# Nanobody loops against a DNA binding protein

The target is a DNA binding protein: MMKTEQAIIELLALPQLADSPARGRFTSGETADAASYLAEDIAEARVRISDEQRDGLLAGIEEYADGDRDLFEAYARLLNPENWE

The starting nanobody, numbered sequentially along its chain: AVQLQASGGGFVQPGGSLRLSCAASGFTFIDFPMGWFRQAPGKEREFVSAIGAFDGETYYADSVKGRFTISRDNSKNTVYLQMNSLRAEDTATYYCARNRKLVPPDLSPEAEYVVWGQGTQVTVSS

Modelled complex:
């Protein structure tokens, strides 16, 4: 399973995400926050990502959500391309 | 497609009330904060009110606090703006909008709203 940090590094290399505020969060060590910001930018730009990259982000988002299942599931829905219509 | 349709505007005397509705489709409505903005002729669009995701907290511009109430009905994918004690300066086109973020640190910045409705006209005149 891809680690959250590796997923973030790969995704920030994409041109559609180059200006994401997730970069600043990630370089500051705020990995879980970076994952949540990146998920929002991915959905906004409709960037196709691999299942491994999605799983890596969701692992970090689970830490960010800190037991809030409604919030975690909202992010899982956000990263599902079927919900982007 | 992602769509927002605002309705409920009209003509009303000062002191009157109107209820605006904004019907959402094409996205998981409950997951996103929603906002109302307004634009009077010749002026910049300004923040009016916002409500967080789920049954989230409500926020108001100082100029409308105490007179306007935002709410959402997640079963109907609809956000509302109840406007009481209307004044001439409330005359504007009112727009509903969806925030790009699920948990934004601040609900007022217009730049964070990426889906917009067509707007509905509210005219307050004696």
């Amino acid at each position: 399973m891809m680690k959250t940090e590796q997923a973030i590094i790969e995704l920030l290399a994409l041109p559609q995400l180059a200006d994401s505020p997730a970069r600043g969060r990630f370089t500051s060590g705020e990995t879980a926050d970076a994952a949540s910001y990146l998920a929002e930018d991915i959905a906004e730009a409709r960037v196709r990502i691999s299942d491994e990259q999605r799983d890596g982000l969701l692992a970090g988002i689970e830490e960010y959500a800190d037991g809030d299942r409604d919030l975690f599931e909202a992010y899982a829905r956000l990263l599902n391309p079927e919900n982007w219509e | 497609a992602v769509q927002l349709q605002a309705s409920g505007g009209g003509f009303v005397q000062p002191g009157g009330s109107l209820r605006l509705s904004c019907a959402a489709s094409g996205f998981t409505f409950i997951d996103f904060p929603m906002g109302w903005f307004r634009q009077a002729p010749g002026k910049e669009r300004e923040f009016v009110s916002a409500i967080g995701a789920f049954d989230g907290e409500t926020y108001y511009a100082d100029s409308v606090k105490g007179r306007f109430t935002i709410s959402r009905d997640n079963s109907k994918n609809t956000v509302y703006l109840q406007m009481n004690s209307l004044r001439a300066e409330d005359t504007a086109t009112y727009y509903c909008a969806r925030n790009r973020k699920l948990v934004p640190p601040d609900l007022s910045p217009e730049a964070e709203y990426v889906v917009w409705g067509q707007g509905t006209q509210v005219t307050v005149s004696s």

Every structure and binding outcome here is computed, and none is measured.

## Side chains of CDR3 and CDR1

Problem 1. Binder L102, in CDR3, rests against target A74, Y75 and L78, and its backbone hydrogen-bonds to target E40. If L102->D were made, would you expect a stronger or weaker binder?

Solution. Weaker, by prediction, and no reliable binding mode emerges. Aspartate probably fares poorly because it brings a charge into a largely nonpolar patch. The starting design remains the current lead.

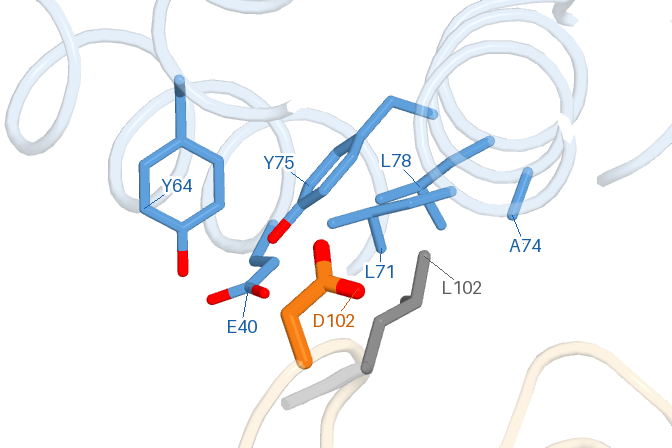
L102->D is overlaid on the earlier pose, with the old side chain gray, the new one orange, and target residues including E40, A74, Y75 and L78 blue. Here and below, any dashes link polar atoms that lie close in one sampled model; some don't hold up in repeat predictions, and the text doesn't count them.

Problem 2. Binder R100, also in CDR3, forms a salt bridge with target D41. What does R100->Y do to the strength of the complex?

Solution. It weakens the modelled complex and leaves the binder's placement uncertain. Tyrosine is neutral, so the lost charge pairing is the likely cause.

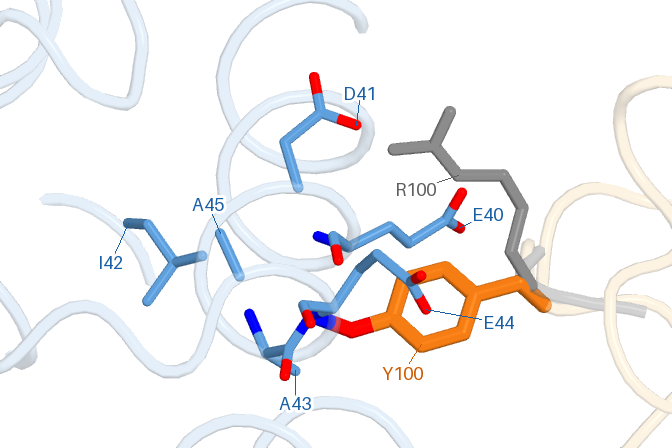
R100->Y is shown with target E40, D41 and E44.

Problem 3. Binder F32, in CDR1, only grazes target L78. Does F32->I raise, lower or preserve binding?

Solution. It lowers predicted binding, with no dependable fit. So faint a contact does not explain the loss, though the ring may help support the binder's own loops.

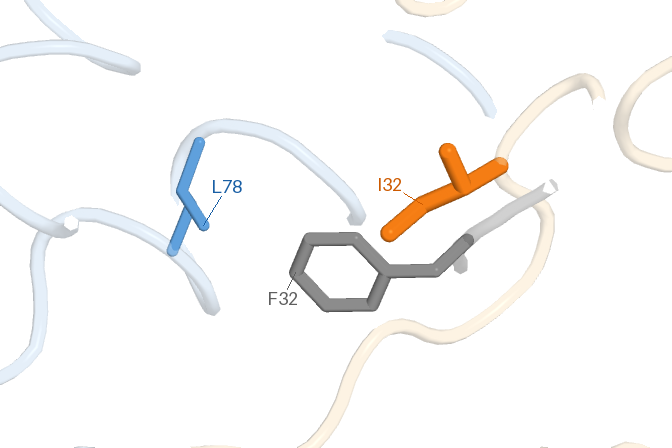
F32->I is shown beside target L78.

Problem 4. Binder D31, in CDR1, lies against target A74 and forms a salt bridge with R77. How does D31->V affect affinity?

Solution. Computed affinity decreases, and the complex is poorly defined. Valine could plausibly cover the alanine, but has no charge to offer the arginine.

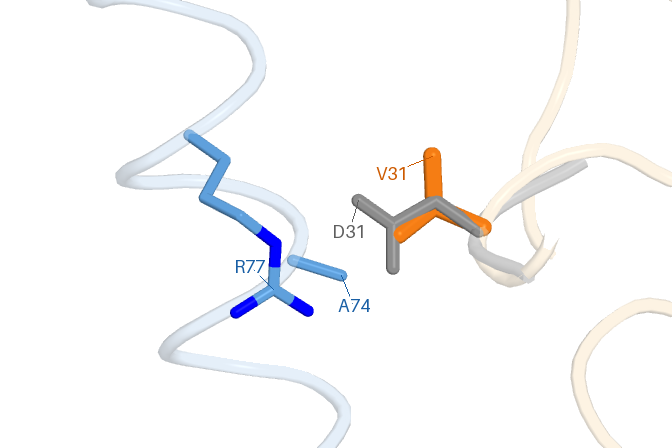
D31->V is overlaid on the earlier pose near target A74 and R77.

Problem 5. Binder R100 reaches target D41 with a long, charged side chain. Does R100->V cost us anything in binding?

Solution. Yes, predicted binding drops, and no clear docking remains. Valine presumably lacks both the reach and the charge to engage the aspartate.

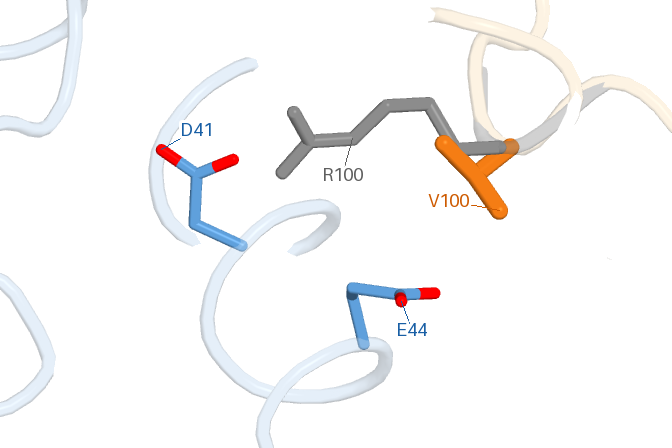
R100->V is overlaid on the earlier pose near target D41 and E44.

Problem 6. R100->H puts histidine in place of the binder's partner for target D41. What is the net effect on binding?

Solution. A net loss is predicted, with no trustworthy arrangement of the chains. Histidine is shorter than arginine and mostly uncharged at neutral pH, so it probably cannot sustain the salt bridge.

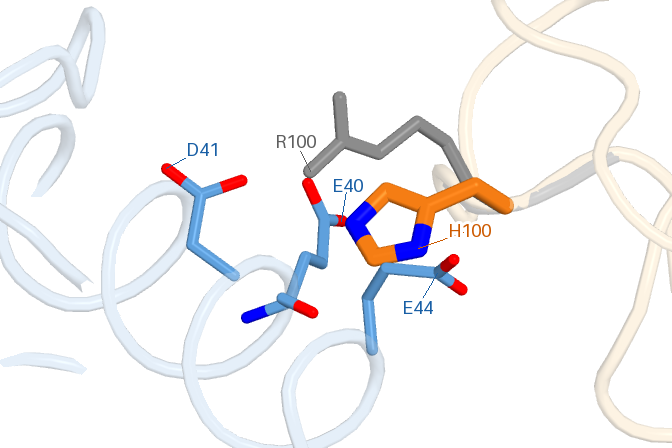
R100->H is overlaid on the earlier pose near target E40, D41 and E44.

Problem 7. Binder D31 meets target A74 and R77. Would D31->N, which turns its acid into an amide, give a stronger or weaker binder?

Solution. A weaker one is expected, and its position on the target is unresolved. Asparagine keeps nearly the same shape, which suggests that the negative charge matters.

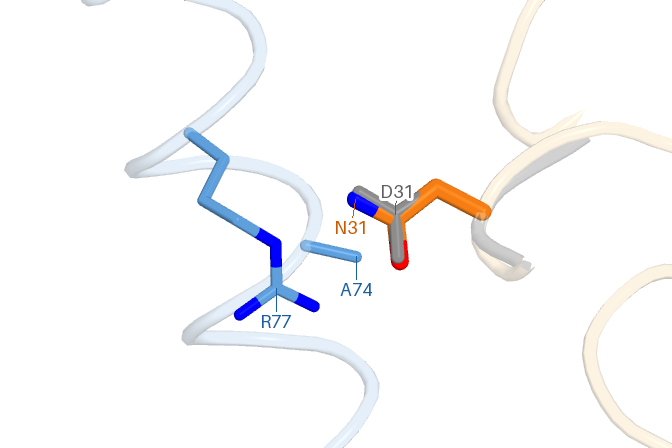
D31->N is overlaid on the earlier pose beside target A74 and R77.

Problem 8. D31->E lengthens the binder's acidic partner for target R77 by one carbon. What does this do to the strength of the complex?

Solution. It weakens the predicted complex, again without a settled geometry. Charge alone seems insufficient: aspartate's shorter reach may be what fits beside target A74. None of the changes so far is kept.

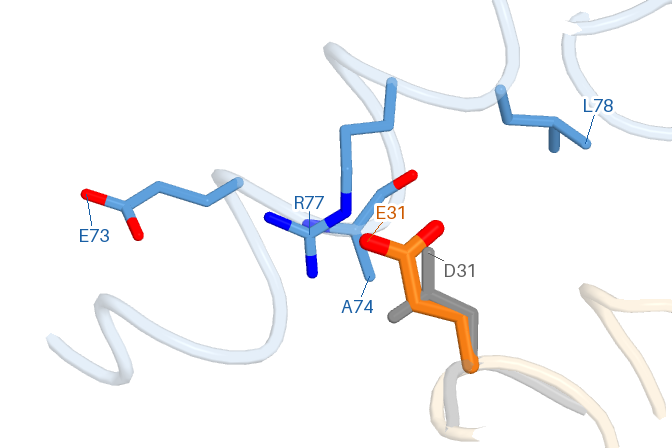
D31->E is overlaid on the earlier pose near target E73, A74, R77 and L78.

## CDR3 along the target's helices

Problem 9. Binder K101 leans on target E40 and forms a salt bridge with it. Does K101->R raise, lower or preserve binding?

Solution. It raises predicted binding greatly. R101 keeps the contacts with target E40, adds a salt bridge to D41, and lies against Y37 while hydrogen-bonding to its backbone. Arginine's broad, flat guanidinium group can probably serve more partners at once than lysine's amine. This variant becomes the current lead.

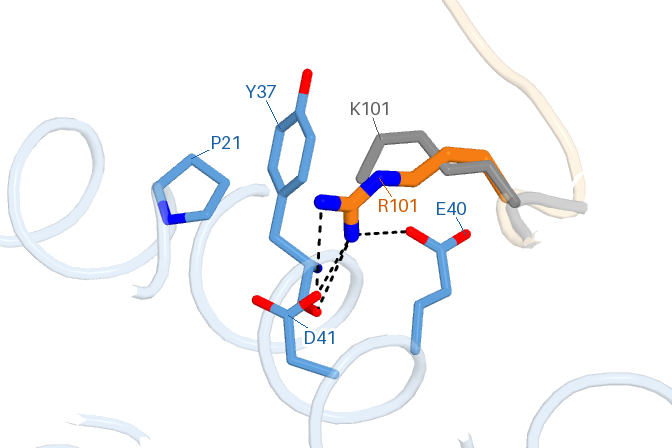
K101->R is shown with target P21, Y37, E40 and D41.

Problem 10. Binder V103 sits against target L71. How does V103->P affect affinity?

Solution. Modelled affinity decreases sharply. P103 makes no lasting contact with the target, and the binder docks differently. Proline restricts the backbone and removes its amide hydrogen, which may bend the loop away from the leucine.

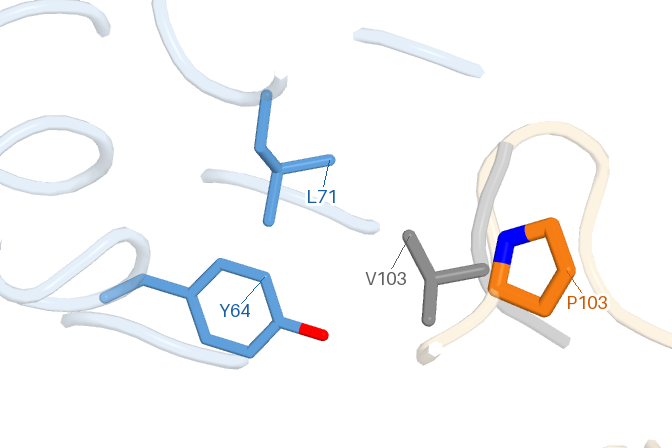
V103->P is shown with target Y64 and L71.

Problem 11. Binder R100, the partner of target D41, now has R101 beside it reaching the same acid. Does R100->N cost us anything?

Solution. Yes, a great deal of predicted binding is lost, along with any well-defined placement. Asparagine joins tyrosine, valine and histidine in falling short, suggesting that a long, positive side chain is needed even with another next door.

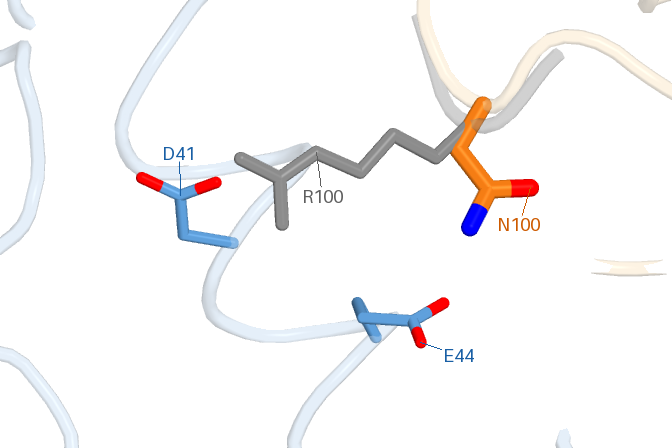
R100->N is overlaid on the earlier pose near target D41 and E44.

## Around CDR2 and CDR3

Problem 12. Binder E57, in CDR2, has no consistent contact with the target. What is the net effect of E57->N on binding?

Solution. No net effect is predicted. N57 likewise has no regular partner, which probably explains why removing the charge matters little. The current lead keeps E57.

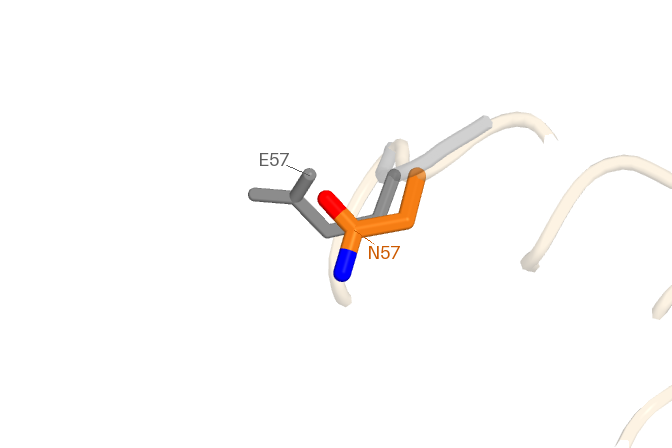
E57->N is shown with no target residue close enough to draw.

Problem 13. Binder P104, in CDR3, also makes no sustained contact with the target. If P104->G were made, would you expect a stronger or weaker binder?

Solution. Stronger, by prediction. G104 finds no lasting partner itself, but its neighbor V103 now rests against target Y64. A freer backbone may let the loop settle closer to that ring. The change joins K101->R in the current lead.

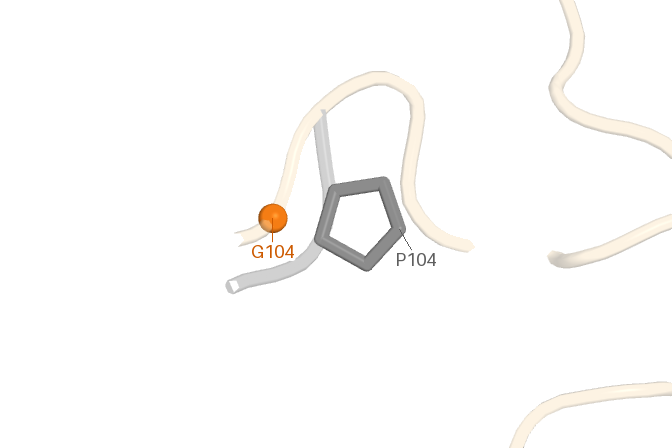
P104->G is shown with no target residue within drawing range.

Problem 14. Binder V114, late in CDR3, touches target E44. What does V114->L do to the strength of the complex?

Solution. Nothing notable in the prediction. L114 touches the same glutamate, and extra hydrocarbon apparently offers a charged partner little. The change is not kept.

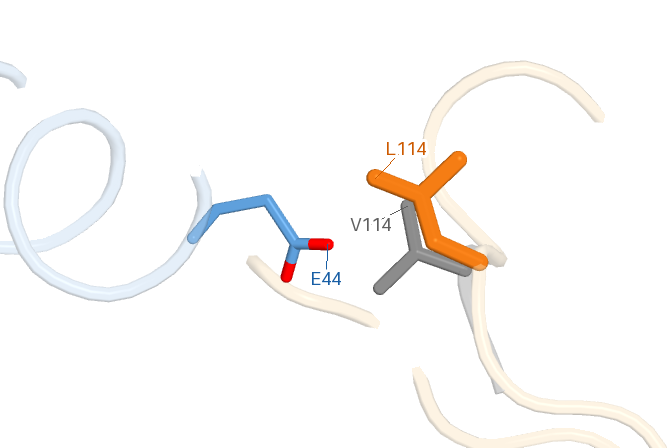
V114->L is shown beside target E44.

Problem 15. Binder R101 engages target Y37, E40 and D41. Does R101->A raise, lower or preserve binding?

Solution. It lowers computed binding severely, and no credible docking is found. A methyl group can supply neither the salt bridges nor the hydrogen bond, so the result supports R101 as an anchor.

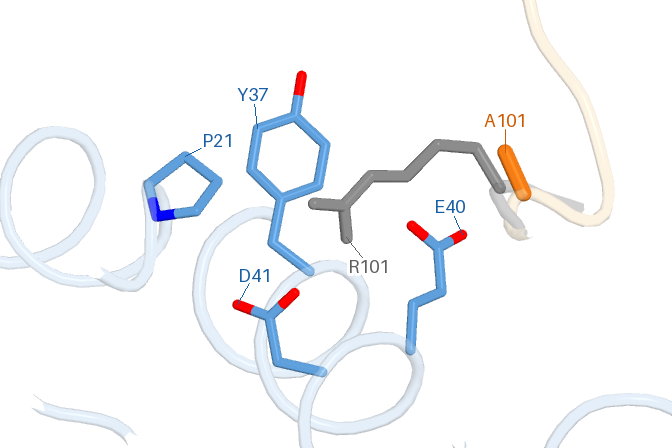
R101->A is shown with target P21, Y37, E40 and D41.

Problem 16. V114->T swaps a methyl for a hydroxyl in the binder residue lying against target E44. How does it affect affinity?

Solution. Predicted affinity increases. T114 still touches target E44 and now hydrogen-bonds to it, while binder R100 also comes to rest against it. Since leucine makes little difference, a hydrogen-bond donor seems more useful here than bulk. The change enters the current lead.

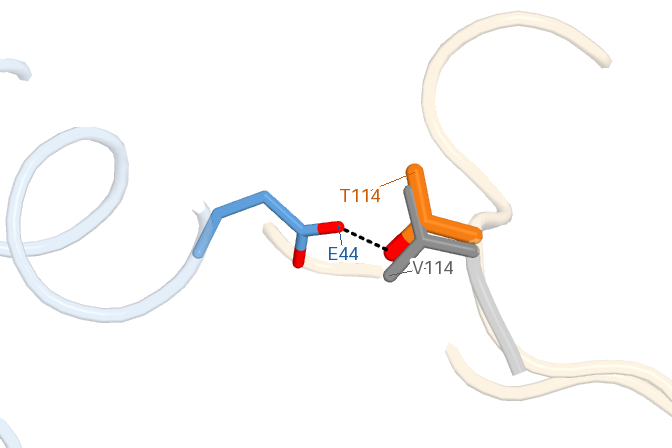
V114->T is shown beside target E44.

Problem 17. In the current lead, binder F54 of CDR2 covers target D70, L71 and A74. Does F54->M cost us anything?

Solution. No, modelled binding holds. M54 retains only the contact with target D70, while the backbone of binder V2 gains a hydrogen bond to target E85. That may offset the loss, or the ring's extra contacts may contribute little. The current lead keeps F54.

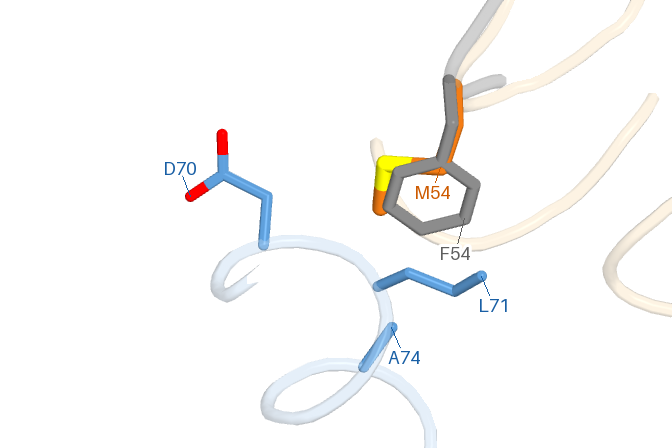
F54->M is shown with target D70, L71 and A74.

## CDR1 opposite target R77

Problem 18. Binder D31 still touches target A74 and pairs with R77. What is the net effect of altering the current lead by D31->K?

Solution. A large net loss is predicted, and the binder has no definite seat. Reversing the charge likely turns attraction to the arginine into repulsion.

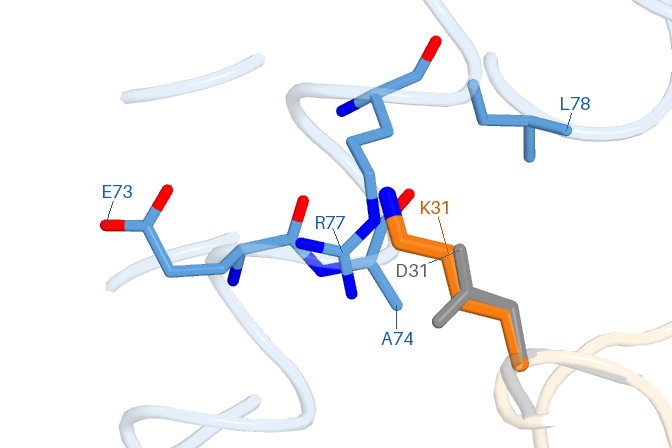
D31->K is overlaid on the earlier pose near target E73, A74, R77 and L78.

Problem 19. D31->F puts an aromatic ring where the binder meets target A74 and R77. Would you call the result a stronger or weaker binder?

Solution. Much weaker, as computed, with the docking left in doubt. A ring can stack on arginine, but every round at this position suggests a preference for a short, acidic side chain. D31 stays.

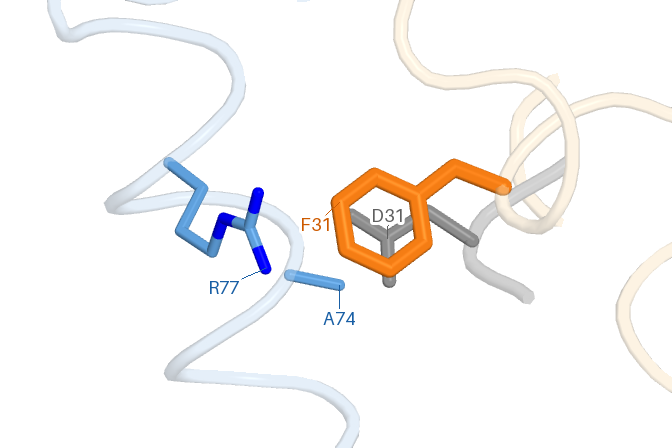
D31->F is shown with target A74 and R77.

## The whole interface

The best design overall carries K101->R + P104->G + V114->T. It is predicted to bind far better than the start, through a confidently modelled interface.

Its sequence is: AVQLQASGGGFVQPGGSLRLSCAASGFTFIDFPMGWFRQAPGKEREFVSAIGAFDGETYYADSVKGRFTISRDNSKNTVYLQMNSLRAEDTATYYCARNRRLVGPDLSPEAEYTVWGQGTQVTVSS

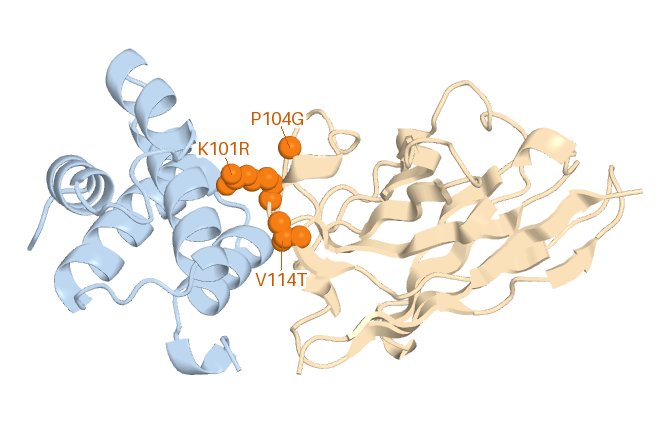
The final complex shows the target in pale blue and the binder in pale orange, with side chains that differ from the start as orange spheres.

The predictions favor a binder that meets the target's acidic stretch of E40, D41 and E44 with positive charge and hydrogen-bond donors. That means arginine at binder positions 100 and 101, the latter also reaching target Y37, and threonine's hydroxyl at 114.

On the target's nonpolar surface, they favor hydrophobic side chains: binder L102 against target A74, Y75 and L78, binder V103 against target Y64 and L71, and binder F32 beside target L78. Glycine at binder position 104 appears to help CDR3 fit. Target R77, which binder T28 also touches, is best matched by aspartate at binder position 31. There is more latitude in CDR2, where methionine at 54 and asparagine at 57 are each tolerated.

The predictions argue against replacing the binder's D31, even with glutamate, or giving up F32, R100 or R101. They also disfavor an acid at position 102 and a proline at 103.